# Editing a helical minibinder against an Apea-like HEPN domain

Target, an Apea-like HEPN domain-containing protein from Mycobacteriales: MTTVEVELINIAVAIEYWVGACKKDSGSRPQWTKVKNRGYAELLAMHVGSEFREFVGGDECKWARLFWDRYTALKHDPLVSYDSYEISTLMRSGRILLMCALLNRVAGSKEPTRWICQSTQFYGLGERIQDLMASKPKLFRR

Starting binder, 82 residues: MKLTKKQRRKKRKAERVLVELNRLEDEVVVNLGNILKNKIDDDDDDDDLEKEFSDLKEALKKELKELMEEIKKEIEELDKKA

Predicted starting complex, target first:
């Protein structure tokens, strides 16, 4: 298992932990538990602000399903192999999601999501993930 | 001491969260610095912006430190069951 694959797993586990902690907070529980059949990454991506949705190509739920699919596959079969560019792109965008969530909590607003997702520093990553999401129509076909 | 399979998995997950939170702290410091640098180049009111970002960075470091200490305590409790 590569370093990038290990990082993606660690990020996914951290997302699960963060969402679980937010569900236990009194102010967050009804909103998080009433979104039926949504995964942890999906719930968090919907929560941090619309700028993350745009950052990942306009459909944060599609992004979250791809991210979690790769996490689940890597977790259950350490010999499974995916394109390292795809895994790196998902890993880095997942870390952006966590960064936004933590900074929003500390700032008491969603302004950090805007600062990060619209920063010229991440323009290249944003283009990479948007291209990846556009290249995966069959992942989301019925 | 003998941890159950479920307890070992819980400990491993806690350890993975600590690794990611530590990595995130390092990256936030770098990323906020770069974002601030770009904004100063575009704005004449850089003293107020520097203070806002510095306050945010310190608040994040404190929050992450507290969170990581909680997770370390959970790991210690599992280790004490040995």
């Amino acid at each position: 298992m590569t370093t990038v694959e290990v990082e993606l797993i660690n990020i996914a586990v951290a997302i699960e932990y963060w969402v679980g902690a937010c569900k236990k907070d009194s102010g967050s529980r009804p909103q998080w538990t009433k979104v039926k059949n949504r995964g942890y990454a999906e719930l968090l991506a919907m929560h941090v602000g619309s700028e993350f949705r745009e950052f990942v190509g306009g459909d944060e739920c599609k992004w979250a399903r791809l991210f979690w699919d790769r996490y689940t596959a890597l977790k259950h079969d350490p010999l499974v192999s995916y394109d390292s560019y795809e895994i790196s792109t998902l890993m880095r965008s997942g870390r952006i999601l966590l960064m936004c969530a933590l900074l929003n909590r500390v700032a008491g607003s969603k302004e950090p999501t805007r600062w990060i997702c619209q920063s010229t520093q991440f323009y290249g990553l944003g283009e990479r993930i948007q291209d990846l999401m556009a290249s995966k129509p069959k992942l989301f076909r019925r | 001491m003998k941890l159950t399979k479920k307890q070992r998995r819980k400990k491993r997950k806690a350890e993975r969260v600590l690794v990611e939170l530590n990595r995130l702290e390092d990256e936030v410091v770098v990323n906020l610095g770069n974002i601030l640098k770009n904004k100063i180049d575009d704005d004449d009111d850089d003293d107020d912006l520097e203070k806002e970002f510095s306050d945010l960075k310190e608040a994040l470091k404190k929050e992450l430190k507290e969170l990581m200490e909680e997770i370390k305590k959970e790991i210690e409790e599992l280790d004490k069951k040995a």

The site is largely helical, with a hydrophobic stretch (L98, M99, L102, L103, V106), aromatics (Y17, W18, W115), arginines (R95, R105) and a loop bearing S119, Q121 and F122. Two binder helices lie against it. Every structure and outcome here is computed; none is measured. Edits name binder residues, and each mutant is built on, and compared with, the best design so far.

## 1. E27V/N38V

On helix 1, E27 forms a salt bridge with target R95, and N38 hydrogen-bonds to target T120. Predicted affinity rises, and both edits are carried forward. V27 rests against R95, while V38 only grazes T120. Neither polar bond seems essential, and valine may suit the aliphatic stem of the arginine, though either edit could supply the gain.

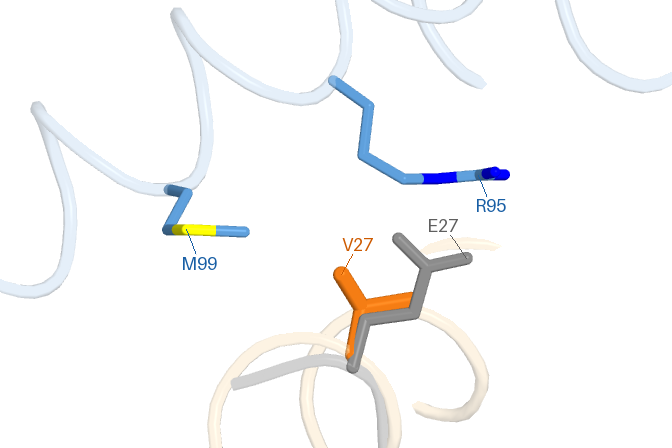
E27V with target R95 and M99, showing the old side chain in gray, the new in orange and target residues in blue. Here and below, any dashes link polar atoms that lie close in one sampled model; the text follows the consensus of the predictions, so the two can differ.

## 2. N31Q/L56A

N31 touches target F122, and L56, on helix 2, nestles among target L103, V106, A107 and W115. The mutant underperforms severely in silico and cannot be placed reliably. Alanine would probably leave a cavity where leucine filled a hydrophobic hollow, although the pair does not isolate that effect.

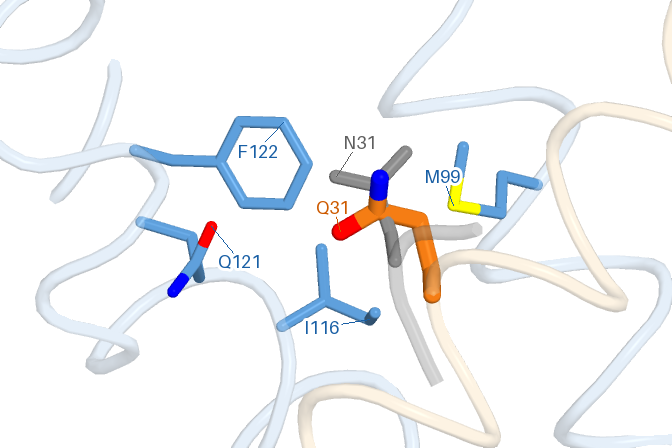
N31Q with target M99, I116, Q121 and F122.

## 3. L67D/I71V

On helix 2, L67 skims target W18 and L102, and I71 meets target Y17. The pair is predicted to be tolerated, but is not adopted. D67 forms a salt bridge with target R105, and V71 still reaches Y17. The new bridge may merely repay the cost of desolvating a charge.

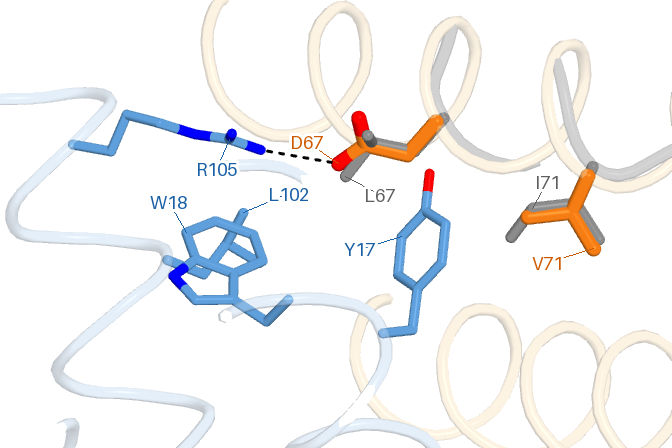
L67D/I71V with target Y17, W18, L102 and R105.

## 4. V17R/F53L

Binder V17 lies against target V13 and Y17, and F53 against target W115. Predicted affinity falls steeply, and no dependable complex emerges. A long, charged arginine may fit poorly in valine's nonpolar niche, and leucine offers the tryptophan less surface than a ring does.

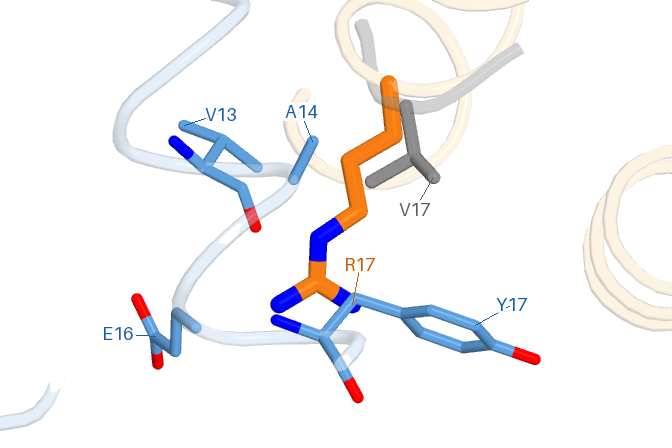
V17R, laid onto the earlier design's pose, with target V13, A14, E16 and Y17.

## 5. R16K/N34A

R16 runs along target I9, N10 and V13, hydrogen-bonding to N10; N34 hydrogen-bonds to target Q121. These edits are predicted to be damaging. K16 keeps the packing without the bond, and A34 scarcely reaches Q121. Losing either hydrogen bond could explain the decline.

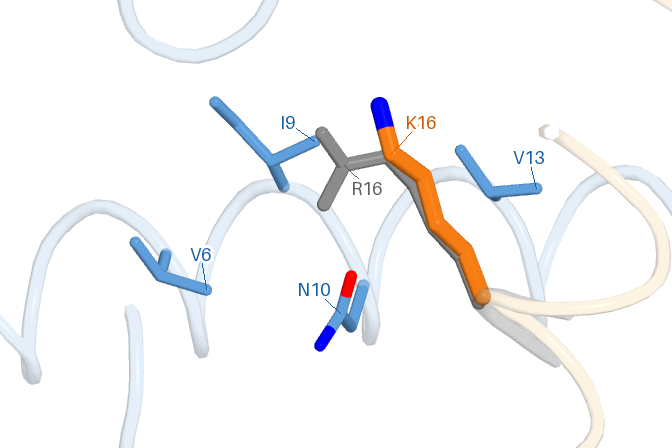
R16K with target V6, I9, N10 and V13.

## 6. E20W/L21I

E20 contacts target N10, I11, A14 and L98 and pairs with R95, whereas binder L21 has no stable partner on the target. The mutant underperforms by a wide margin in silico, leaving its placement uncertain. E20W is the likelier cause, since it removes the charge and forces bulk into a closely surrounded position.

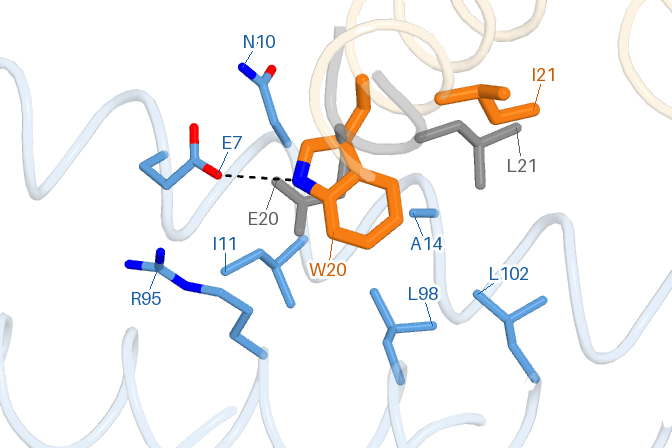
E20W/L21I with target E7, N10, I11, A14, R95, L98 and L102.

## 7. L32I/F53L

L32 leans on target L103, and F53 on target W115. Predicted affinity drops sharply. I32 nearly loses L103, while L53 stays in contact with W115. Two heavy losses now share F53L, suggesting that the aromatic ring matters, though a second edit accompanies it each time.

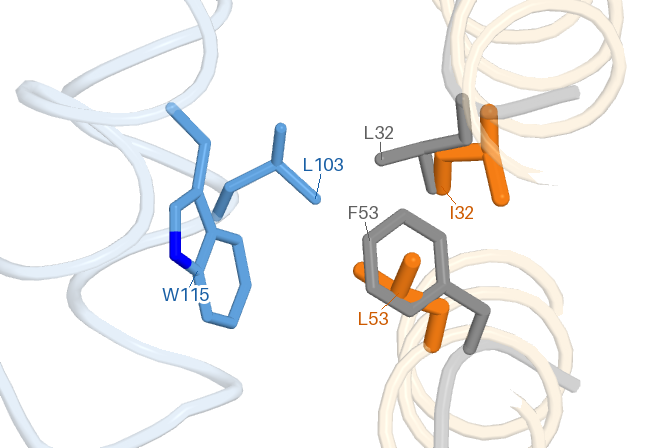
F53L and L32I with target L103 and W115.

## 8. K39M/I71Y

K39 brushes target W115, and I71 touches target Y17. This mutant underperforms in silico. M39 and Y71 keep the same partners, and binder K13 gains contact with Y17, so the contacts do not explain the loss.

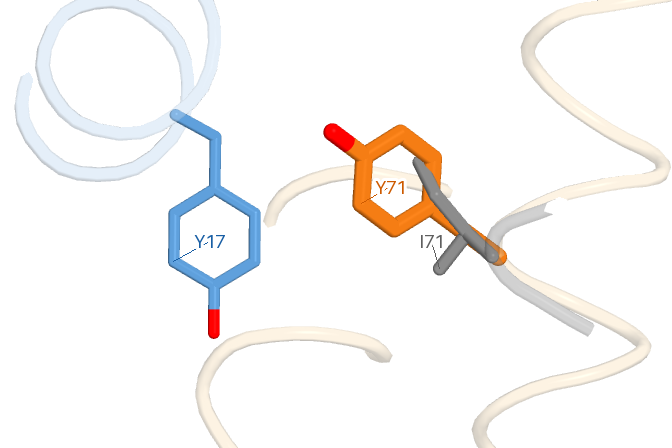
I71Y with target Y17.

## 9. I35F/E63K

I35 sits against target I116 and S119; E63 touches target V106 and forms a salt bridge with R105. Predicted affinity falls. F35 reaches target M99, I116 and F122, but binder V27, V28 and N31 each lose a contact, and K63 retains only V106. The ring may displace helix 1, while lysine replaces attraction to R105 with possible repulsion.

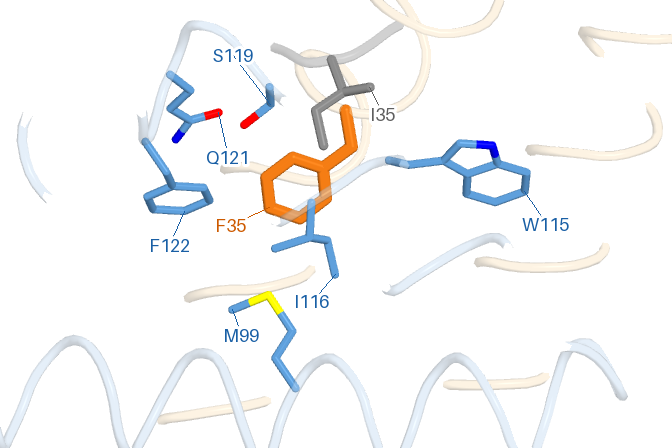
I35F with target M99, W115, I116, S119, Q121 and F122.

## 10. A14L/V28I

Binder A14 makes no lasting target contact, and V28 lies over target M99 and L103. The mutant outperforms the best design so far in silico and takes its place. L14 now meets target Y17, and I28 keeps both of valine's partners. Added nonpolar surface at either position plausibly accounts for the gain.

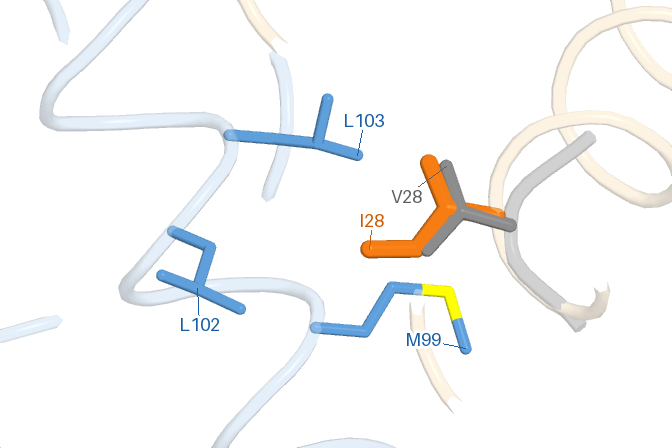
V28I with target M99, L102 and L103.

## 11. N34D/K39P

N34 hydrogen-bonds to target Q121, while K39 lies against target W115, near the like charge of R114. The prediction is that this pair is damaging. Neither new residue holds a target contact, and binder I28 loses L103. Aspartate lacks asparagine's side-chain hydrogen-bond donor, and proline may distort the helix.

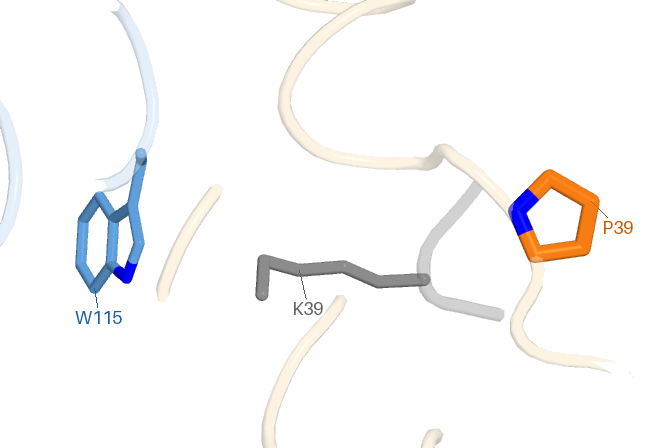
K39P with target W115.

## 12. I28M/L67Y

I28 covers target M99 and L103, and L67 touches target W18. Predicted affinity declines, even though M28 adds target L102 and Y67 keeps W18. The contacts offer no clear cause; flexible methionine may pay more to become ordered than a compact, branched residue does.

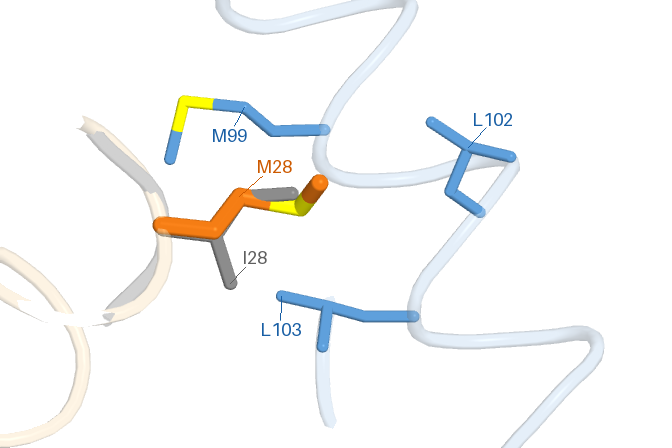
I28M with target M99, L102 and L103.

## 13. E20K/E52D

E20 lies against target N10, I11 and A14 and bridges to R95, while E52 has only marginal contact with target W115. The edits are predicted to be severely damaging, and the model finds no trustworthy arrangement. Charge reversal beside R95 is the probable cause, consistent with the loss when tryptophan replaced this glutamate.

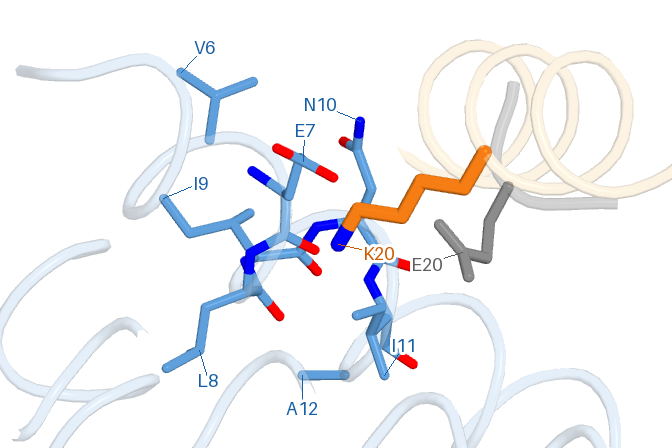
E20K, laid onto the earlier design's pose, with target residues V6 through A12.

## 14. R23Y/N31Q

R23 pairs with target E7 but also lies against the like-charged R95. N31 touches target Q121 and F122, with a backbone hydrogen bond to Q121. Predicted affinity is essentially unchanged, and the edits are set aside. Y23 keeps only R95, and Q31 only F122. Losing an attraction and a repulsion together may cancel out at position 23. Glutamine's apparent acceptability here also points to L56A as the main problem in mutant 2.

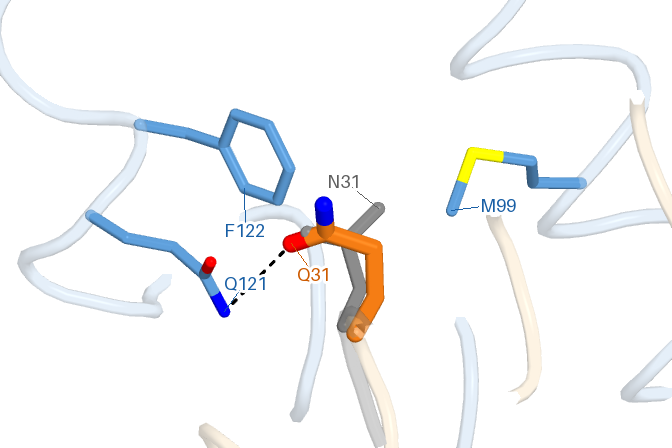
N31Q with target M99, Q121 and F122.

## 15. R23K/A59G

R23 sits between target E7 and R95, and A59 just reaches target V106. The mutant performs comparably in silico, so the best design so far stands. K23 reproduces arginine's contacts, and G59 remains marginal, suggesting that neither position is demanding.

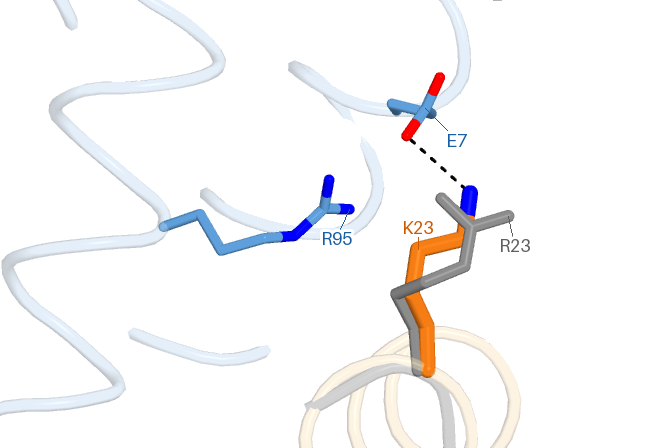
R23K with target E7 and R95.

## 16. K13M/L24W

Binder K13 touches target V13 and forms a salt bridge with E16; L24 is enclosed by target R95, L98, M99 and L102. Predicted affinity plunges. M13 loses the bridge, W24 retains only L98 and L102, and binder V17 and R23 each shed a contact. Tryptophan is probably too large for the pocket, though the missing bridge may contribute.

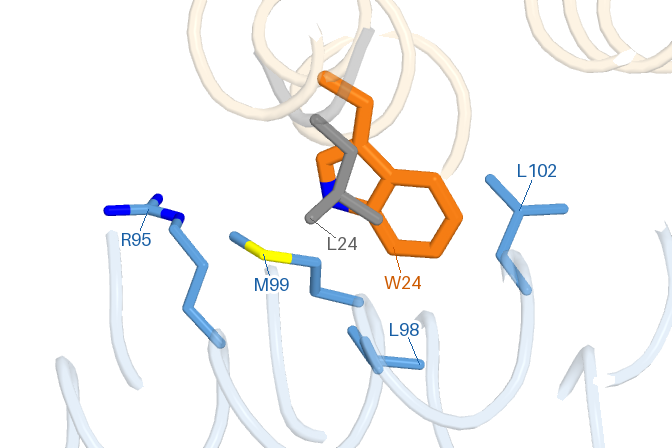
L24W with target R95, L98, M99 and L102.

## 17. I35V/L64I

I35 contacts target W115, I116 and S119, and L64 contacts target L102. In silico, the mutant underperforms. V35 keeps only W115, and I64 disengages from the target. Both edits preserve hydrophobicity, so lost reach is the likely explanation.

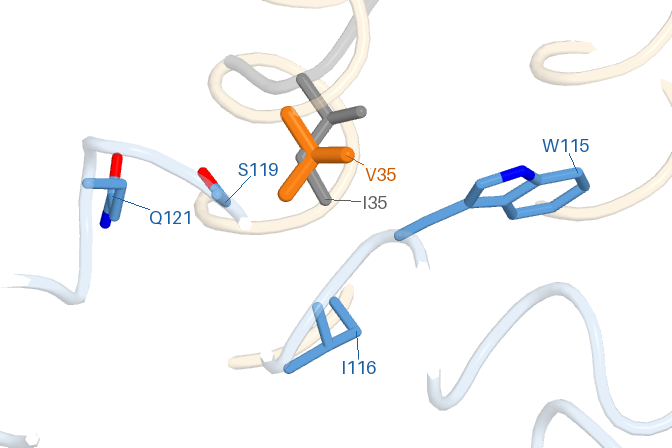
I35V with target W115, I116, S119 and Q121.

## The resulting design and what the target favors

The best design overall is mutant 10, carrying A14L/E27V/V28I/N38V. It far outperforms the starting binder in silico, and its interface is modelled with confidence.

Final sequence: MKLTKKQRRKKRKLERVLVELNRLEDVIVVNLGNILKVKIDDDDDDDDLEKEFSDLKEALKKELKELMEEIKKEIEELDKKA

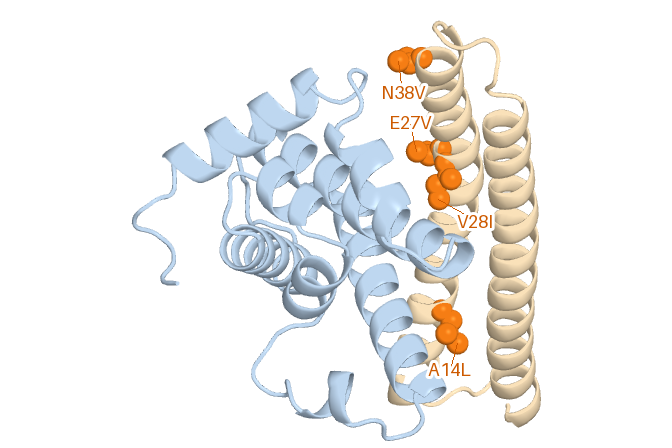
The whole final complex, with the target pale blue, the binder pale orange and side chains that differ from the start as orange spheres.

Because the edits come in pairs, preferences at single positions remain inferences. The predictions favor a closely fitted hydrophobic core: binder L24, I28, L32, L56 and L64 over the target stretch from L98 to A107, with I35 and aromatic F53 at target W115. They also favor nonpolar residues at binder positions 14 and 17, against target Y17, and the valine pair at 27 and 38.

Around that core, the favored polar contacts are binder E20 with target R95, K13 with E16, E63 with R105, R16 with N10, and N34 with Q121. Binder positions 23, 31 and 59 appear more permissive, as does the L67D/I71V combination.

The predictions argue against positive charge at binder positions 17, 20 and 63, bulky rings at 20, 24 and 35, smaller side chains at 35, 53 and 56, and proline at 39. Even exchanging leucine for isoleucine can cost a contact, so shape appears to matter as much as hydrophobicity.